The target is an arsenate reductase of the glutaredoxin family, from Spirochaetaceae.

Target sequence: MIPQIIGTKKSAAFRRCLRFCKERGITVQERDLYAQPLQPGELDTIAAGCGGMEALIDTDSKSYRQRGFAWMDYDPREELLEDPGLLRQPLVRCDRGVCLDPGEAELKKLLL

The binder is a nanobody of 112 residues, numbered sequentially along the chain rather than by an antibody scheme.

Starting design: EVQLVESGGGLVQAGGSLRLSCVASGIIPSGATLAWYRQPPGNERDWVATINVGGTYYADSVKGRFTVSRDNAKNTLYLQMNSLEPEDTATYYCWDWNNNIWGQGTLVTVSS

The two are predicted to dock like this:
Amino acid sequence: MIPQIIGTKKSAAFRRCLRFCKERGITVQERDLYAQPLQPGELDTIAAGCGGMEALIDTDSKSYRQRGFAWMDYDPREELLEDPGLLRQPLVRCDRGVCLDPGEAELKKLLL
Amino acid sequence: EVQLVESGGGLVQAGGSLRLSCVASGIIPSGATLAWYRQPPGNERDWVATINVGGTYYADSVKGRFTVSRDNAKNTLYLQMNSLEPEDTATYYCWDWNNNIWGQGTLVTVSS
Repeated sequence: MIPQIIGTKKSAAFRRCLRFCKERGITVQERDLYAQPLQPGELDTIAAGCGGMEALIDTDSKSYRQRGFAWMDYDPREELLEDPGLLRQPLVRCDRGVCLDPGEAELKKLLL
Repeated sequence: EVQLVESGGGLVQAGGSLRLSCVASGIIPSGATLAWYRQPPGNERDWVATINVGGTYYADSVKGRFTVSRDNAKNTLYLQMNSLEPEDTATYYCWDWNNNIWGQGTLVTVSS
């Protein structure tokens, strides 16, 4: 399948990943989560590959702080389905595997 | 088609160590996402550890005690289990995230 670069357009890391691919002529499917939200089954599969639902949560995100999650119990799966801003990004997914917020070395292993 | 075979399970005293192996019948890409799960007697399968291009990830219950690693030349995934506790008793499975392939499992019994 064509590799997917998943995230939100405001993320600098998401844009850097897209630039990495463009500079190397790597064809990818860009996915903006506000335009194309994750389906529940997709999220479950991604979580399993990335160390679980809690590993997907960006505790430094504005969404996380504004929701007060540091001070309460919450369901990561339910909240990620409702608010893509909670996701650590970019998420890179391809035939070889999946990785959250990959660096250049990880991108080479996944995409090249 | 890749097949996964776990080995290394057995009976061990609390505080002891075991190393589990999961051998793949085919080539595992260097970017592959692979995981260990366990199923305690009478319970559901629980996630234990994942290795992907981004690194290694562990369930809270095994952090600091278990180490997942891989040897790409041997197509083998390892789980080094130290400081074993009776609560670690389970059938341990390896899992290929990309192909959704499970091994048959290897039983680990930890006695007090």

The site on the target comprises a helical stretch around Thr45 to Gly49, two strands and their connecting loop from Arg93 to Cys99, and a helix bearing Glu106, Lys109 and Leu110. All structures and effects on binding here are a model's predictions, not measurements.

## Step 1: position 54

The binder's Gly54, in CDR2, only grazes target Cys99 and Glu106. What does G54N do?

Prediction: The change is tolerated, with no clear gain, so the starting design remains the running best. Asn54 rests against target Cys99 and hydrogen bonds to Glu106 and the Leu100 backbone. These added contacts do not explain the level result.

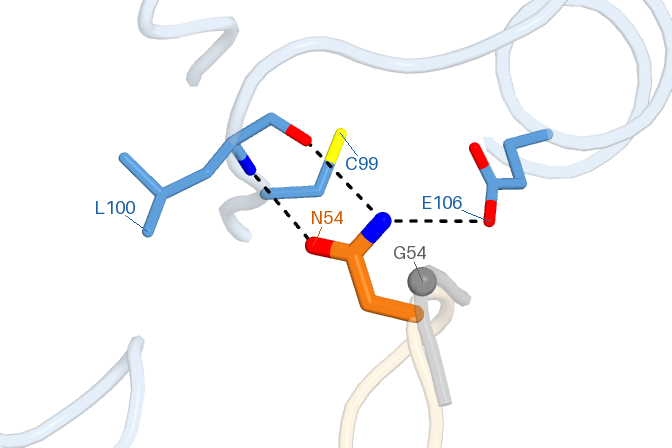
G54N beside target Cys99, Leu100 and Glu106, with the old side chain gray, the new one orange and target residues blue. The close-ups each come from a single predicted structure, whose polar contacts are dashed; some don't hold up in repeat predictions, and the text doesn't count them.

## Step 2: positions 34, 97 and 98

In CDR3, binder Trp97 lies against target Thr45, Ala48, Gly49, Arg93, Gly97 and Val98, and hydrogen bonds to the Thr45 backbone. Binder Asn98 touches target Arg96 and bonds to the Asp95 backbone, while binder Leu34 has no lasting contact. How does L34R/W97F/N98A fare?

Prediction: The modelled interface improves, making this the running best. Phe97 keeps target Thr45, Arg93, Gly97 and Val98, Ala98 touches target Arg96, and Arg34 makes no stable contact. Both old hydrogen bonds disappear. Elsewhere, the backbone bond to target Arg96 shifts from binder Ala32 to Thr33, binder Thr50 bonds to the target's Ala48 backbone, and binder Trp47 reaches target Gly52. The nanobody may settle into a better fit, but no single change can be credited.

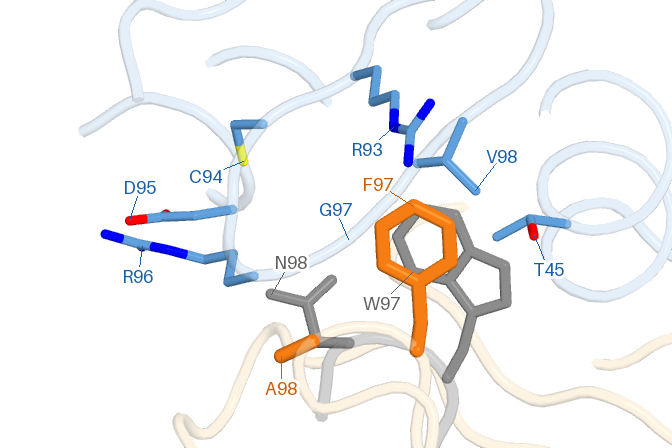
W97F and N98A with target Thr45 and Arg93 through Val98.

## Step 3: position 32

Binder Ala32, in CDR1, just brushes target Arg96. What follows from A32S?

Prediction: The change is damaging and is dropped. Binder Ser32 and Phe97 both now press against target Arg96, so lost contact is not the explanation. The hydroxyl may give up water without finding a bonding partner.

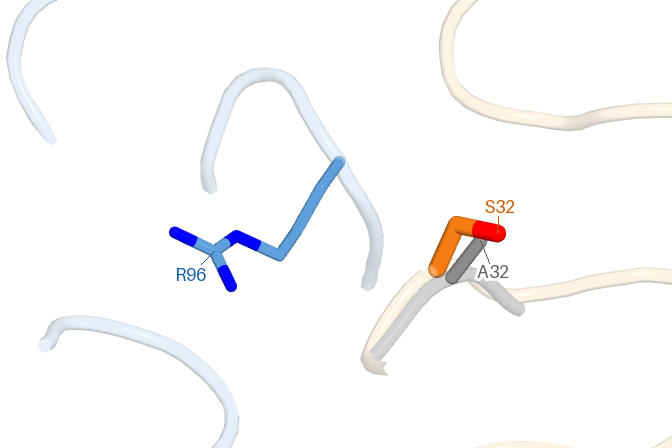
A32S next to target Arg96.

## Step 4: position 97

Binder Phe97 sits against target Thr45, Arg93, Gly97 and Val98. What happens with F97K?

Prediction: The modelled interface deteriorates sharply, and the nanobody can no longer be placed reliably. Lysine probably fails to replace the ring's flat surface, and brings a positive charge near target Arg93.

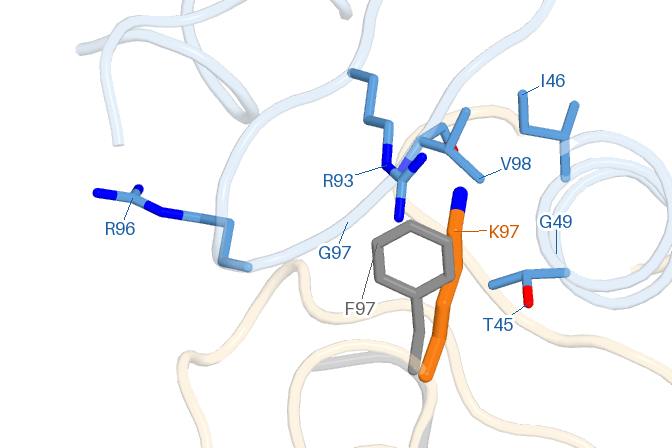
F97K overlaid on the earlier pose, near target Thr45, Arg93, Gly97 and Val98.

## Step 5: position 52

Binder Asn52, in CDR2, hydrogen bonds to the target backbone at Gly49 and Val98. How does N52D compare?

Prediction: It is severely damaging, leaving no dependable binding mode. Aspartate has nearly the same shape but lacks the amide hydrogen bond donor, so it likely faces backbone carbonyls with an unpaired negative charge.

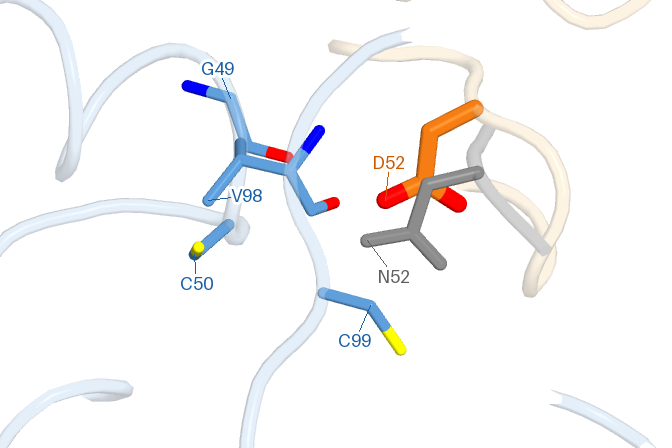
N52D near target Gly49, Cys50, Val98 and Cys99.

## Step 6: positions 33, 53 and 54

Binder Thr33 touches target Gly49 and bonds to the backbone of Arg96 and Val98. Binder Val53 nestles among target Cys99, Glu106, Lys109 and Leu110, with binder Gly54 at the edge. What does T33V/V53P/G54D do?

Prediction: The modelled interface deteriorates greatly, and its geometry becomes uncertain. Valine removes a hydroxyl, proline constrains the loop, and aspartate adds negative charge near target Glu106. Any of these could be responsible.

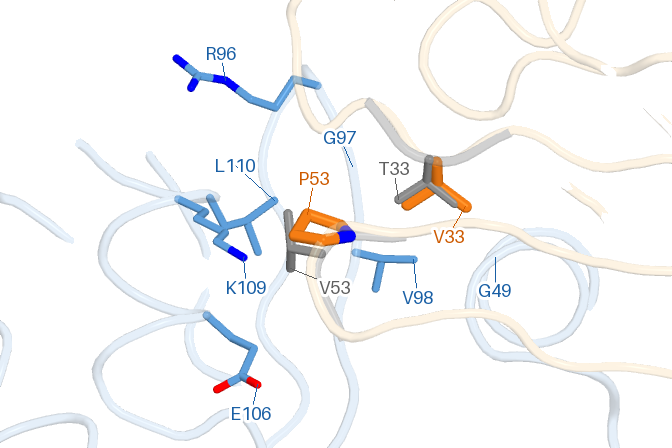
T33V and V53P overlaid on the earlier pose, with target Gly49, Arg96, Val98, Lys109 and Leu110.

## Step 7: position 31

Binder Gly31, in CDR1, makes only glancing contact with target Arg96 and Leu110. What comes of G31Q?

Prediction: The change is advantageous and joins the running best. Gln31 lies against target Lys109, although binder Ala98 loses its contact with target Arg96. A flexible, neutral side chain plausibly adds surface without repelling the lysine.

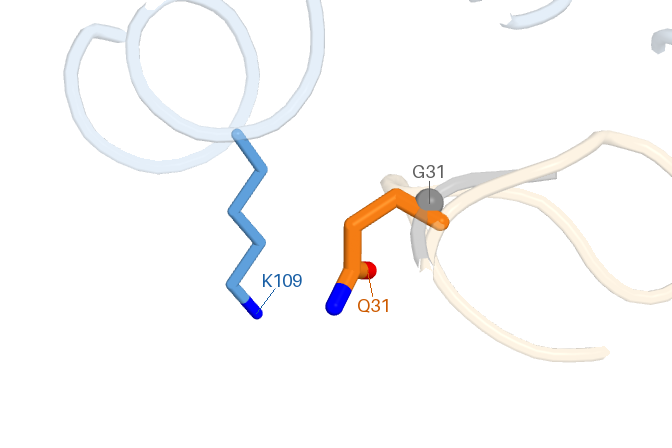
G31Q beside target Lys109.

## Step 8: positions 32, 53 and 98

Binder Ala32 skims target Arg96, binder Val53 sits between target Cys99 and the Lys109 helix, and binder Ala98 now touches target Asp95. How does A32Q/V53F/A98N fare?

Prediction: The combination is strongly damaging, with no trustworthy complex. All three side chains grow, so crowding is plausible, though its source is not isolated.

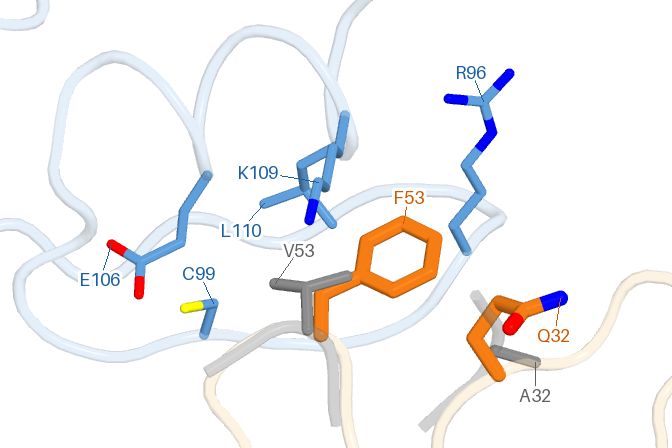
V53F and A32Q with target Arg96, Cys99, Glu106, Lys109 and Leu110.

## Step 9: position 53

Binder Val53 contacts target Cys99, Glu106, Lys109 and Leu110. What is the effect of V53S alone?

Prediction: The modelled interface deteriorates badly, and no convincing placement remains. Small, polar serine probably cannot fill a niche lined by cysteine, leucine and the carbon chains of the charged residues.

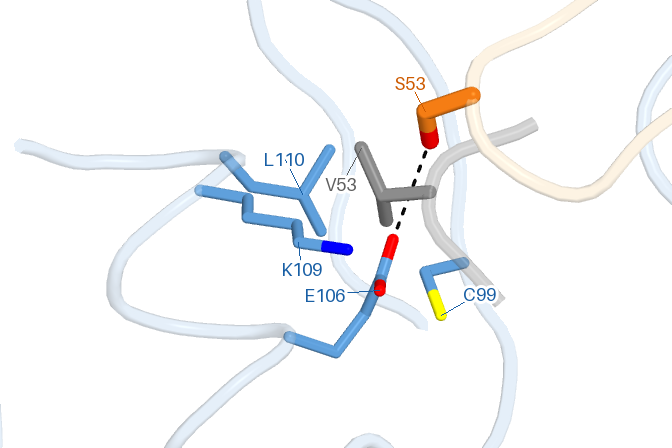
V53S among target Cys99, Glu106, Lys109 and Leu110.

## Step 10: position 31

Binder Gln31 leans on target Lys109. What does Q31H do?

Prediction: It is damaging, so glutamine stays. His31 still touches target Lys109, leaving the contacts no guide to the loss. The rigid ring may adapt less well than glutamine.

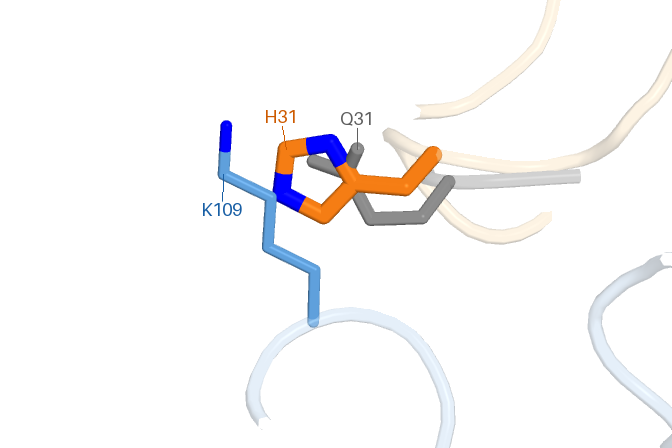
Q31H beside target Lys109.

## Step 11: position 97

In the running best, binder Phe97 covers target Thr45, Gly49, Arg93, Gly97 and Val98. How does F97Y compare?

Prediction: The modelled interface deteriorates, and phenylalanine is kept. Tyr97 retains target Thr45, Gly97 and Val98 but loses Gly49 and Arg93. The added hydroxyl may push the ring out of position.

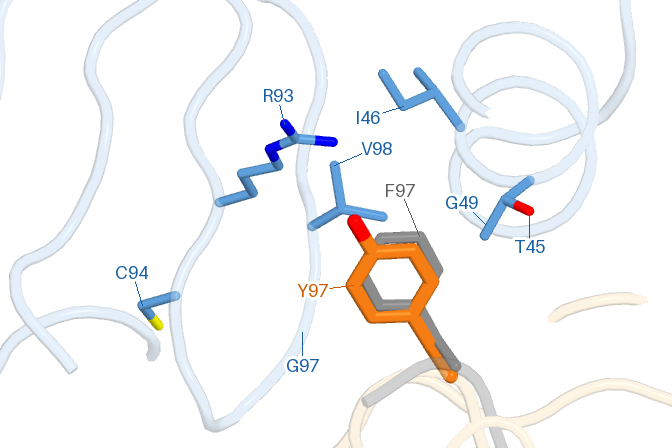
F97Y with target Thr45, Gly49, Arg93, Gly97 and Val98.

## Step 12: positions 57, 97 and 98

Binder Tyr57, in CDR2, rests on target Gly51, binder Phe97 spans target Thr45 to Val98, and binder Ala98 meets target Asp95. What follows from Y57H/F97L/A98L?

Prediction: The set is highly damaging, and the model finds no reliable docking. Reduced ring surface at binder positions 57 and 97, or extra bulk at 98, could each contribute.

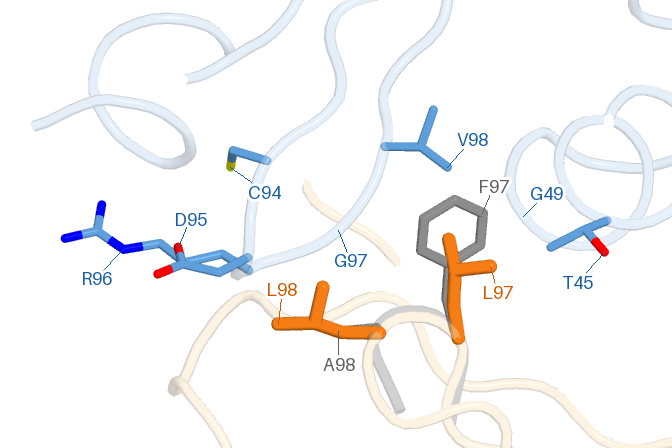
F97L and A98L overlaid on the earlier pose, with target Thr45, Gly49 and Cys94 through Val98.

## Step 13: position 31

Binder Gln31 has target Lys109 as its partner. What happens with Q31R?

Prediction: The modelled interface deteriorates steeply, leaving the nanobody's position unresolved. Arginine is probably repelled by target Lys109 and nearby Arg96, which would explain why it fares worse than the largely uncharged histidine.

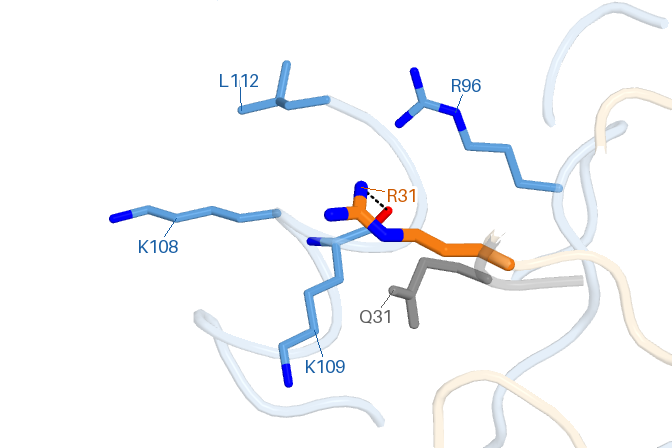
Q31R near target Arg96, Lys108, Lys109 and Leu112.

## Step 14: position 99

Binder Asn99, in CDR3, has no consistent contact with the target. What does N99R do?

Prediction: The change is advantageous and is carried into the running best. Arg99 hydrogen bonds to the backbone of target Asp95. Its length likely supplies the reach that asparagine lacks, and the aspartate's charge may help, though no salt bridge appears.

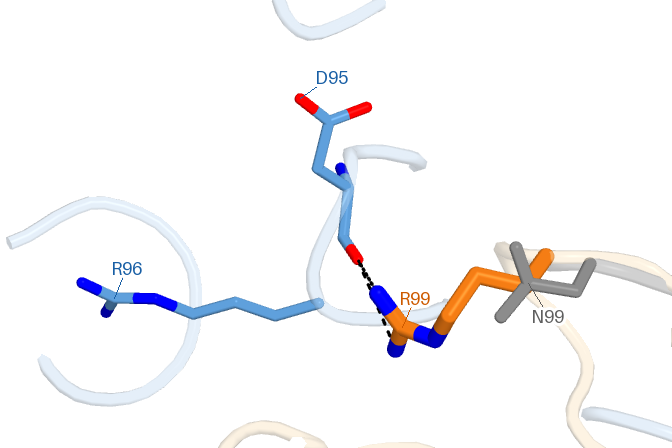
N99R beside target Asp95 and Arg96.

## Step 15: positions 53, 57 and 97

Binder Val53 adjoins target Cys99 and Leu110, binder Tyr57 covers target Gly51, and binder Phe97 lies between target Thr45 and Val98. How does V53T/Y57E/F97L fare?

Prediction: It is very damaging, yielding no credible complex. Two aromatic rings go and a nonpolar contact turns polar, so packing may suffer in several places. The individual effects cannot be separated.

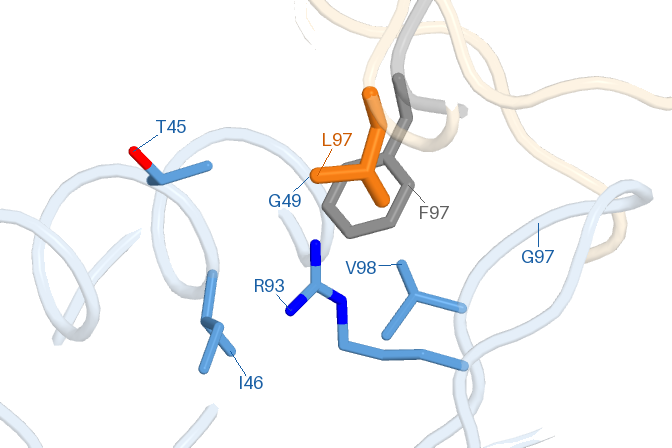
F97L with target Thr45, Ile46, Gly49, Arg93, Gly97 and Val98.

## Step 16: positions 32, 33 and 99

Binder Ala32 grazes target Arg96. Binder Thr33 touches target Gly49 and Gly97 and bonds to the Arg96 and Val98 backbone, while binder Arg99 bonds to the target's Asp95 backbone. What comes of A32D/T33D/R99Q?

Prediction: The modelled interface deteriorates drastically, with no settled binding mode. Despite target Arg96 nearby, two carboxylates may be costly to bury against backbone, and glutamine may not preserve the Asp95 bond. The cause is not isolated.

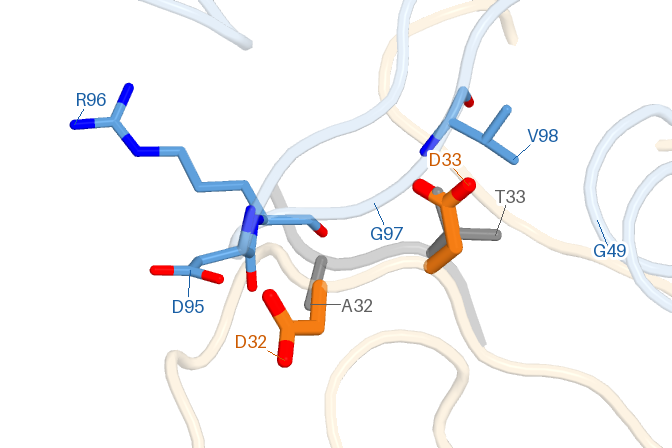
T33D and A32D overlaid on the earlier pose, with target Gly49 and Asp95 through Val98.

## What the target wants

The overall best design carries G31Q/L34R/W97F/N98A/N99R, from steps 2, 7 and 14. It is predicted to be far better than the start, with a confidently modelled interface.

Final design: EVQLVESGGGLVQAGGSLRLSCVASGIIPSQATRAWYRQPPGNERDWVATINVGGTYYADSVKGRFTVSRDNAKNTLYLQMNSLEPEDTATYYCWDFARNIWGQGTLVTVSS

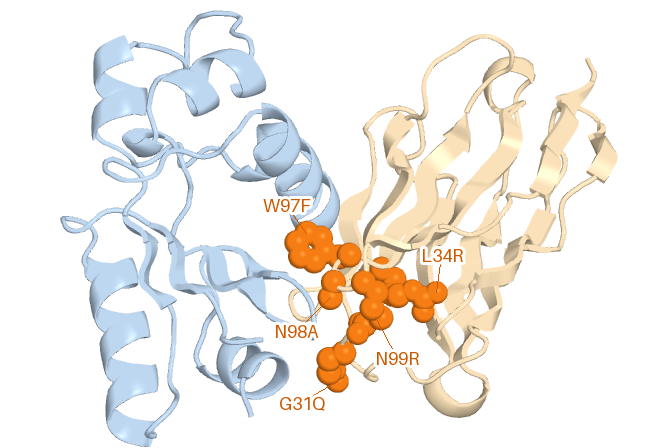
The whole final complex, with the target pale blue, the binder pale orange and side chains that differ from the start as orange spheres.

The predictions favor close nonpolar packing combined with hydrogen bonds to the target's exposed backbone. Binder position 97 does best with phenylalanine, between the target's Thr45 helix and Val98 strand. Binder position 53 suits a compact hydrophobic valine beside target Cys99 and Leu110, and position 52 a neutral asparagine bonding to the target's Gly49 backbone. At the rim, the predictions prefer binder Gln31 against target Lys109, binder Arg99 reaching target Asp95, and alanine over serine at binder position 32.

Binder Thr33 and Thr50 add backbone bonds, while binder Trp47, Tyr57 and Trp95 cover the target's glycine-rich helix end, though none of these is tested alone. Binder Asp60 remains near the like-charged target Glu54, also untested.

The predictions argue against positive charge at binder positions 31 and 97, negative charge at 52, serine at 53 and a ring hydroxyl at 97. Extra contacts alone do not guarantee a better modelled interface.